# Fitting a minibinder to a dipteran GSK3-beta interaction protein

This site on the GSK3-beta interaction protein from Diptera combines two kinds of chemistry. One helical stretch is rich in acidic side chains, while another presents aromatic and aliphatic ones, with polar groups nearby. A binder has to cover the oily surface without stranding charges or hydrogen-bonding groups away from water.

Target sequence: MSSNLPHFDTASDSPEPLLEWQDEAAAIIKDVENHVKHIQISSKLQSSKTEIFLNLTTLEEATFCIRISTEGFQIVGQLYDTIGSNDNTAVTYETPYALLNSVSERYVQSFGNGLTAALEKLISNE

Starting binder, 66 residues: NKKERRRRIILKAMKKVKEFYKEAIKKVDELIKNAKSEKEKREFKRKRGMLEQKELIGLLSLEKML

Here is the predicted structure of the unmutated complex.
Amino acid sequence: MSSNLPHFDTASDSPEPLLEWQDEAAAIIKDVENHVKHIQISSKLQSSKTEIFLNLTTLEEATFCIRISTEGFQIVGQLYDTIGSNDNTAVTYETPYALLNSVSERYVQSFGNGLTAALEKLISNE
Amino acid sequence: NKKERRRRIILKAMKKVKEFYKEAIKKVDELIKNAKSEKEKREFKRKRGMLEQKELIGLLSLEKML
Repeated sequence: MSSNLPHFDTASDSPEPLLEWQDEAAAIIKDVENHVKHIQISSKLQSSKTEIFLNLTTLEEATFCIRISTEGFQIVGQLYDTIGSNDNTAVTYETPYALLNSVSERYVQSFGNGLTAALEKLISNE
Repeated sequence: NKKERRRRIILKAMKKVKEFYKEAIKKVDELIKNAKSEKEKREFKRKRGMLEQKELIGLLSLEKML
């Protein structure tokens, strides 16, 4: 029987918060990567227990640096790996999808294309 | 006529999208309420956000087809 492996339900939470931010970022990247030109976790901005950073290029070729934290999703710069000091970019989005909706019309179009194309095909065939 | 049939098909699809996502979001809200850890709650909230995105974009895209 394979049940003689140690039980880890009581493992410490400290390693999991750091891994959780990386896992959350990876899940978000997977959700949206087909609707942007590029999105990846920043290798130059240090992640922590409280935040992680993404670099984004939209289909319009606009660039952004995004902070993910418990407060939400925030554009912190207009270049990769860059945190600007401009407070008027301090809008906090509740989801990464709301952020992308606000900065990329082509993201919105790309996201919706599959549904509308399939329905148009059904209407045409009838 | 074909224009009225097309419109009825699209409006019916929009109603089905609304009904589907209303029920899906209710189920996810229950999962959020009963989540056993902050990690699990965050994962369910992300899934809720994606459902909201799919509903929003789906309805906007269908509306453009009318």

All structures here were modelled, so every effect on binding is a prediction rather than a measurement. The binder began with its second helix along the site and its first near the target's C-terminal end. Each design was made from the incumbent, the best binder up to that point, and compared with it. Edits always refer to the binder.

## 1. K45R

Binder Lys45, on helix 2, had no consistent contact with the target. When introduced into this binder, K45R had essentially no effect on predicted binding. Arginine found no regular partner either, and preserving the charge away from the interface probably changed little. The starting binder remained the incumbent.

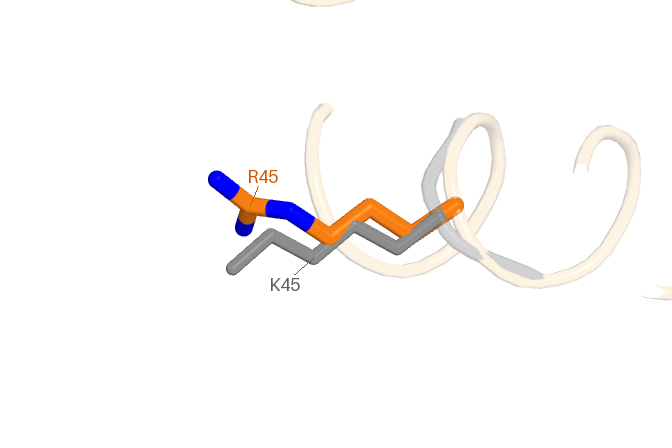
K45R, with the old side chain gray and the new one orange; target residues, blue in close-ups, are too distant to appear here. In every panel, a dashed line is a polar contact in that particular model; the text goes by what most predictions agree on, which may be fewer bonds.

## 2. R46Y

Binder Arg46, on helix 2, formed salt bridges with target Glu24 and Asp31 and rested against Ala27. Versus the incumbent, the R46Y variant was predicted to bind far more weakly. It could not be placed reliably on the target and was dropped. Tyrosine is neutral, so lost charge pairing was a likely cause.

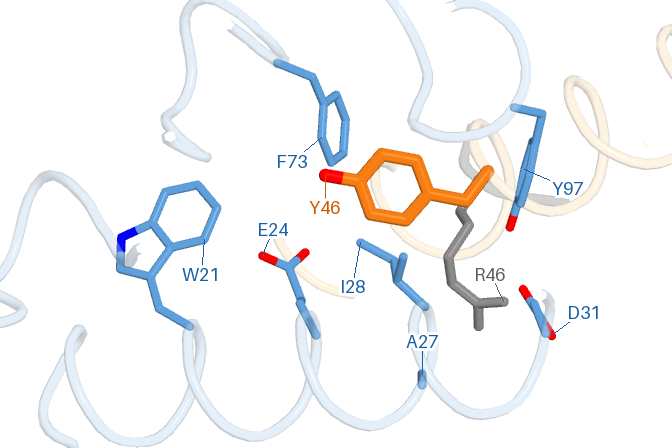
R46Y amid target Trp21, Glu24, Ala27, Asp31 and Tyr97.

## 3. Q53M

Binder Gln53, on helix 2, lay against target Tyr97 and Phe111 and hydrogen-bonded to Asn101 and Tyr107. Q53M rendered the binder far less potent in the prediction, with no dependable binding geometry, and was discarded. Methionine has similar reach but no amide, suggesting that the hydrogen bonds mattered.

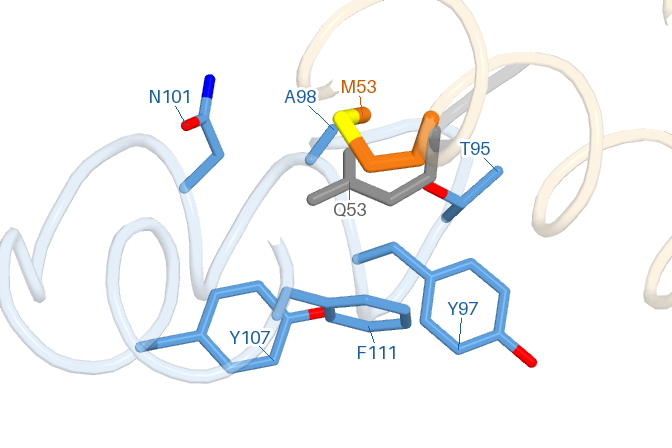
Q53M beside target Tyr97, Asn101, Tyr107 and Phe111.

## 4. R42Q + Q53N + S61Y

On helix 2, binder Arg42 paired with target Glu20 and touched Trp21, binder Gln53 made its hydrogen bonds, and binder Ser61 grazed target Gly112 and Thr116. Predicted affinity after these edits was greatly reduced, and none was kept. The complex was too uncertain to read. Lost charge, a shorter amide or a bulky ring could each have contributed.

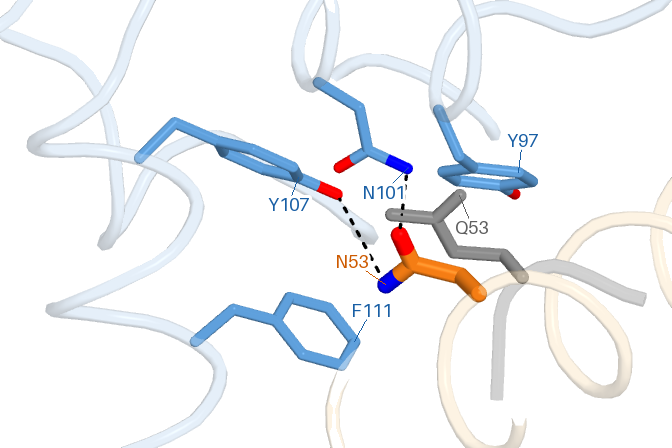
Q53N with target Tyr97, Asn101, Tyr107 and Phe111.

## 5. G58S

Binder Gly58, on helix 2, lightly touched target Leu115. Introducing G58S impaired predicted binding, so glycine stayed. Serine made the same faint contact, and binder Gln53 gained packing against target Tyr107, so the contacts did not explain the loss. A hydroxyl may have been unwelcome beside leucine.

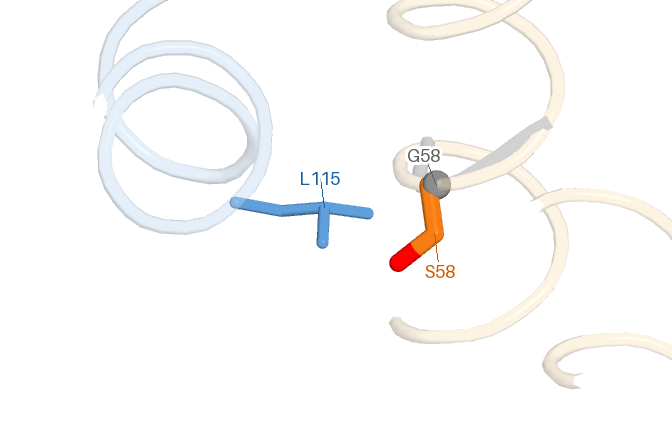
G58S next to target Leu115.

## 6. K39Y + R42N + K54M

Along helix 2, binder Lys39 touched target Glu20, binder Arg42 formed a salt bridge to that glutamate, and binder Lys54 lay against target Phe111. Against the incumbent, this variant was computed to bind far more weakly and was set aside. No trustworthy arrangement emerged. Removing positive charge near an acidic surface was a plausible cause, though no edit was isolated.

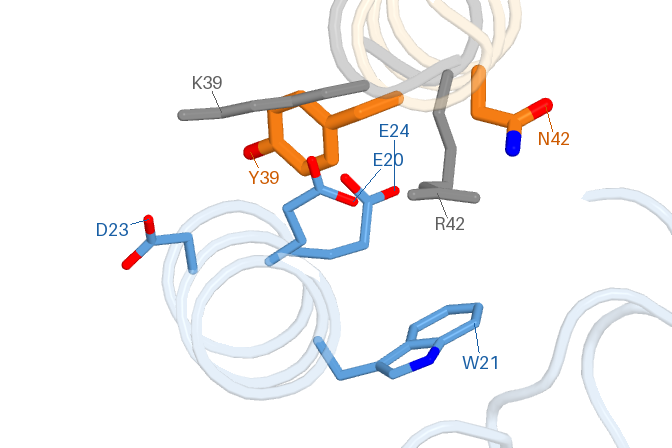
K39Y and R42N, superimposed on the incumbent's pose, near target Glu20, Trp21, Asp23 and Glu24.

## 7. I57L

Binder Ile57, on helix 2, pressed against target Phe111. I57L left the binder far less potent by prediction, without a well-defined placement, and was rejected. Leucine matches isoleucine in size and oiliness but branches one carbon farther from the backbone, so shape probably made the difference.

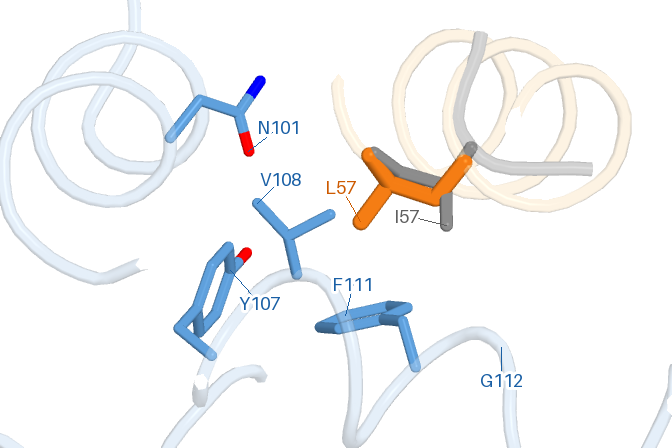
I57L among target Tyr107, Val108, Phe111 and Gly112.

## 8. R46K

This edit replaced binder Arg46, the partner of target Glu24 and Asp31, with another cation. Computed affinity fell steeply, the binder's position became uncertain, and arginine stayed. Charge alone was apparently insufficient: lysine is shorter and lacks the flat guanidinium group that donates hydrogen bonds across a broad edge.

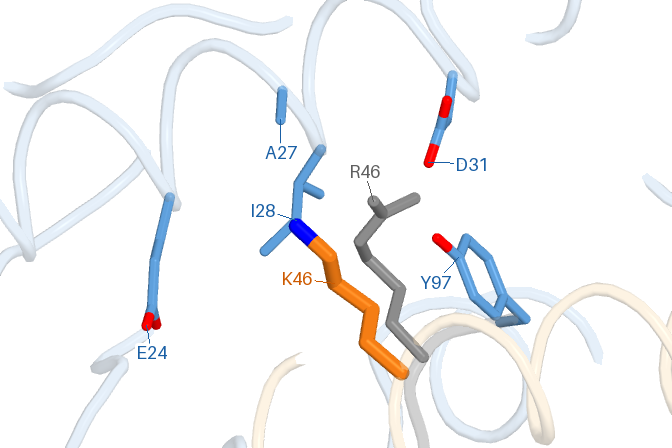
R46K with target Glu24, Ala27, Ile28 and Asp31.

## 9. I10W

Binder Ile10, on helix 1, leaned on target Ile123. When introduced into this binder, I10W improved predicted binding, and the design became the incumbent. Tryptophan itself only brushed target Ile123, but binder Ala13 now met target Leu122, and binder Leu62 met target Ile123. The large ring may have helped indirectly, by adjusting how the helices sat.

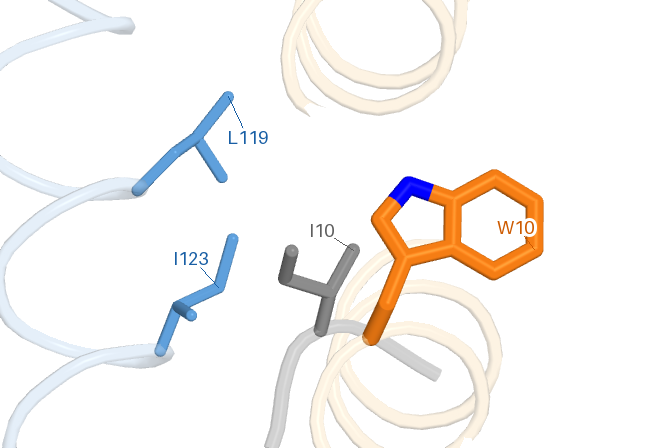
I10W near target Leu119 and Ile123.

## 10. Q53L

Binder Gln53 still touched target Tyr97 and Phe111 and hydrogen-bonded to Asn101 and Tyr107. Compared with the new incumbent, the Q53L variant was predicted to bind much more weakly and was dropped. It gave no reliable complex. Like methionine, leucine presumably could not satisfy the polar groups among those rings.

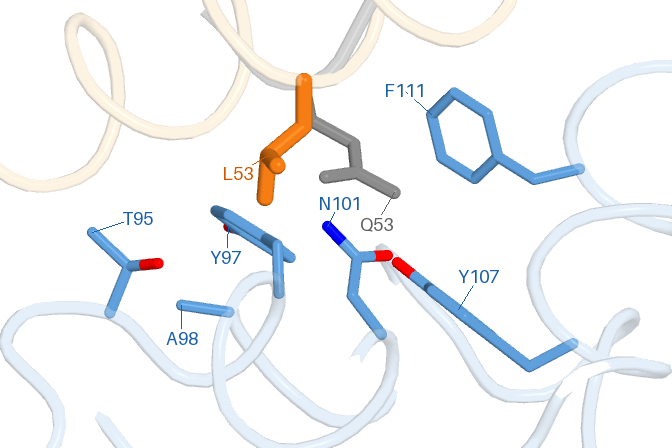
Q53L, overlaid on the incumbent's pose, with target Tyr97, Asn101, Tyr107 and Phe111.

## 11. I9L + L60M + S61I

Binder Ile9, on helix 1, contacted target Ile123 and Glu126. On helix 2, binder Leu60 had no regular partner, and Ser61 skimmed target Gly112 and Leu119. Together, the edits made the binder more potent in the prediction, and all were carried forward.

Binder Leu9 kept the contact with target Ile123, binder Met60 reached target Val108, and binder Ile61 settled against target Gly112 and Leu119. Broader nonpolar coverage probably helped, but no single edit could be credited.

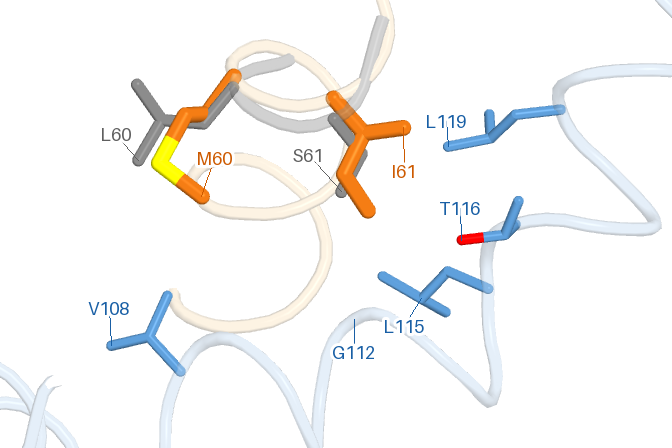
S61I and L60M facing target Val108, Gly112, Thr116 and Leu119.

## 12. K39R + R46Y + L56M

On helix 2, binder Lys39 and Arg46 now formed salt bridges with target Asp23 and Asp31, respectively, while binder Leu56 grazed target Asn101. Expected affinity after these edits was sharply reduced, and the incumbent stood.

Binder Arg39 touched target Glu20, and binder Met56 remained marginal. Binder Tyr46 hydrogen-bonded to target Glu24 and contacted Ile28, Phe73 and Pro96. These contacts apparently could not replace the salt bridges, consistent with R46Y alone in design 2.

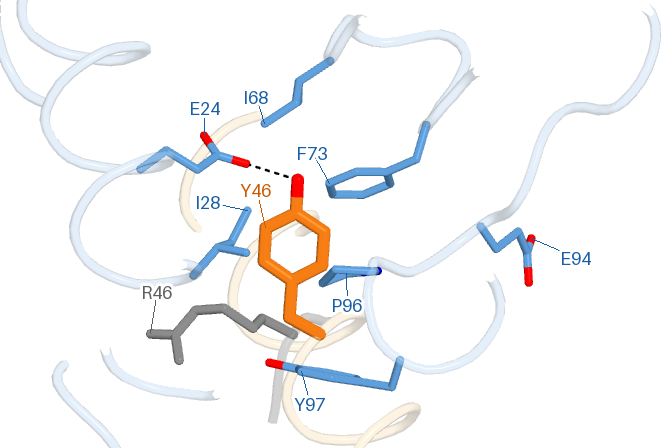
R46Y among target Glu24, Ile28, Phe73 and Pro96.

## 13. K45R

Binder Lys45 still lacked a lasting target contact. Introduced into this incumbent, K45R again left predicted binding about the same and was not adopted. Binder Arg6 gained a contact with target Ile123, but binder Arg45 stayed unengaged, which probably explained the tolerance.

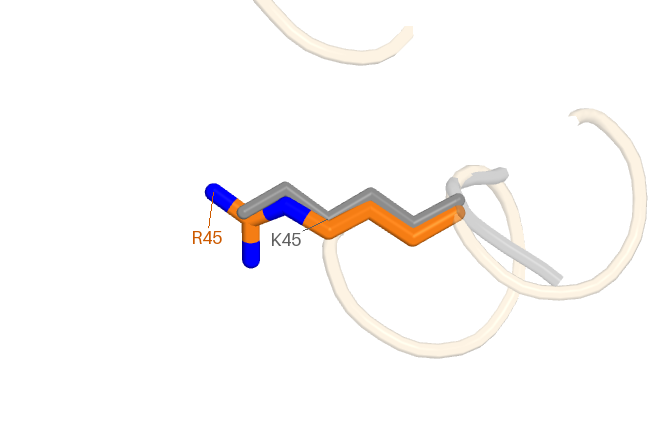
K45R, with no target residue near enough to draw.

## 14. I57V

Binder Ile57 now lay against target Phe111 and Leu115. The I57V variant and the incumbent were predicted to bind about equally, so isoleucine stayed. Valine preserved both contacts despite being smaller. Unlike leucine, it shares isoleucine's branch at the beta carbon, suggesting that branching mattered more than volume.

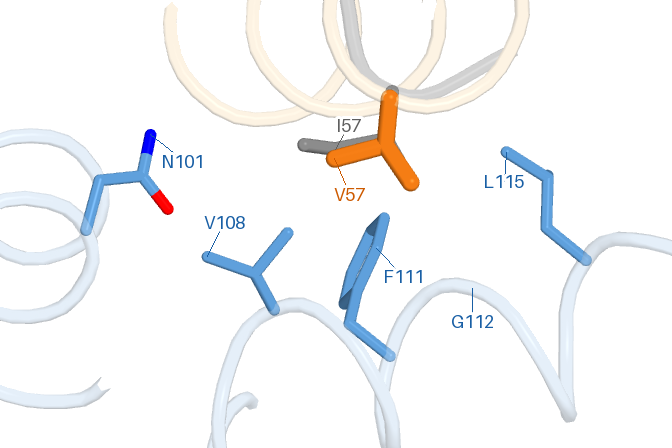
I57V beside target Val108, Phe111 and Leu115.

## 15. R46V + L56Y + M65T

Binder Arg46 engaged target Ala27 and Asp31, and binder Leu56 brushed target Asn101. Binder Met65, near the end of helix 2, covered target Leu119, Glu120 and Ile123. The edits rendered the binder far less potent by computation, and none survived.

Binder Val46 touched target Phe73, Pro96 and Tyr97, while binder Tyr56 and Thr65 found no stable partners. The salt bridge from binder Lys39 to target Asp23 also vanished. Lost charge pairing and lost nonpolar cover may both have contributed.

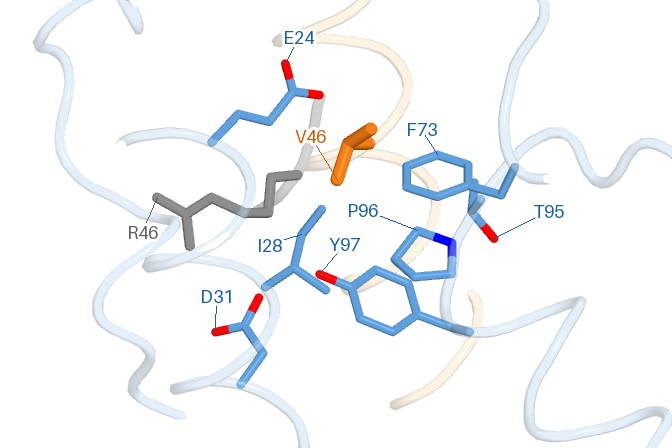
R46V with target Asp31, Phe73, Pro96 and Tyr97.

## 16. I61Q

Binder Ile61 sat against target Gly112 and Leu119. Predicted affinity after I61Q improved, making this design the incumbent. Glutamine retained those contacts and added a hydrogen bond to target Thr116, while binder Leu9 reached target Glu126. Glutamine's methylene groups likely supplied the packing while its amide satisfied the neighbouring hydroxyl.

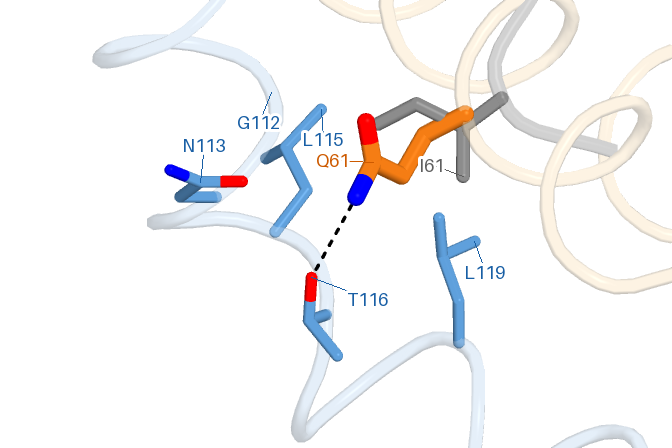
I61Q beside target Gly112, Thr116 and Leu119.

## 17. Q53L

Binder Gln53 retained its aromatic neighbours and its hydrogen bonds to target Asn101 and Tyr107. When introduced into this binder, Q53L severely impaired predicted binding and was discarded. Again no credible placement emerged, suggesting that gains elsewhere had not made the amide dispensable.

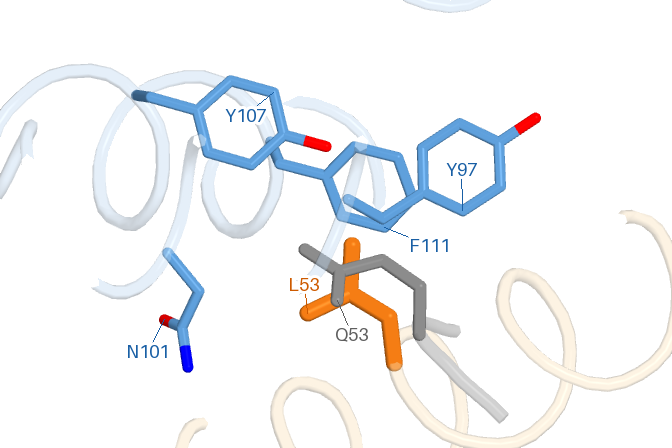
Q53L amid target Tyr97, Asn101, Tyr107 and Phe111.

## What this target wants from a binder

Design 16 was the best overall, carrying I9L + I10W + L60M + S61Q relative to the start. It was predicted to bind far better than the starting binder, with a confidently modelled interface.

Final sequence: NKKERRRRLWLKAMKKVKEFYKEAIKKVDELIKNAKSEKEKREFKRKRGMLEQKELIGLMQLEKML

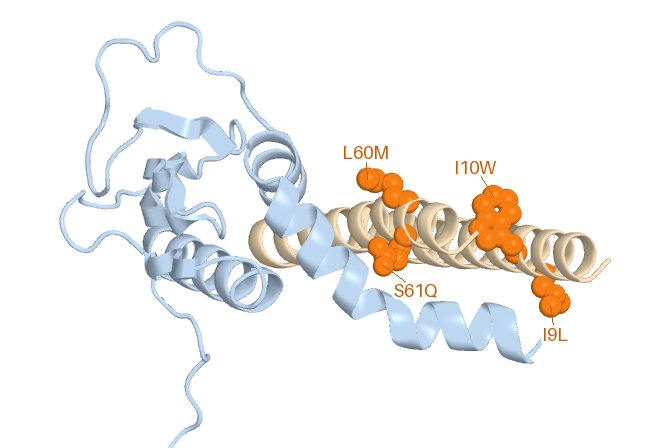
The final complex, with the target pale blue, the binder pale orange and side chains changed from the start as orange spheres.

The predictions favored positive side chains at binder positions 39, 42 and 46, opposite target Asp23, Glu20 and Asp31. The evidence was clearest at 46, where even lysine could not replace arginine. Around target Phe111, which binder Met50 and Lys54 also covered, they favored glutamine at binder position 53, beta-branched isoleucine or valine at 57, and glycine over serine at nearby 58.

Farther along, they favored binder Gln61 for combining packing with a hydrogen bond, while binder Ala13, Leu62 and Met65 covered the oily patch of target Leu119, Leu122 and Ile123. Binder Trp10 seemed to help indirectly. The predictions argued against stripping positive charge from the binder face opposite the acidic patch, exchanging the amide at 53 for a nonpolar group, or treating leucine as equivalent to isoleucine at 57.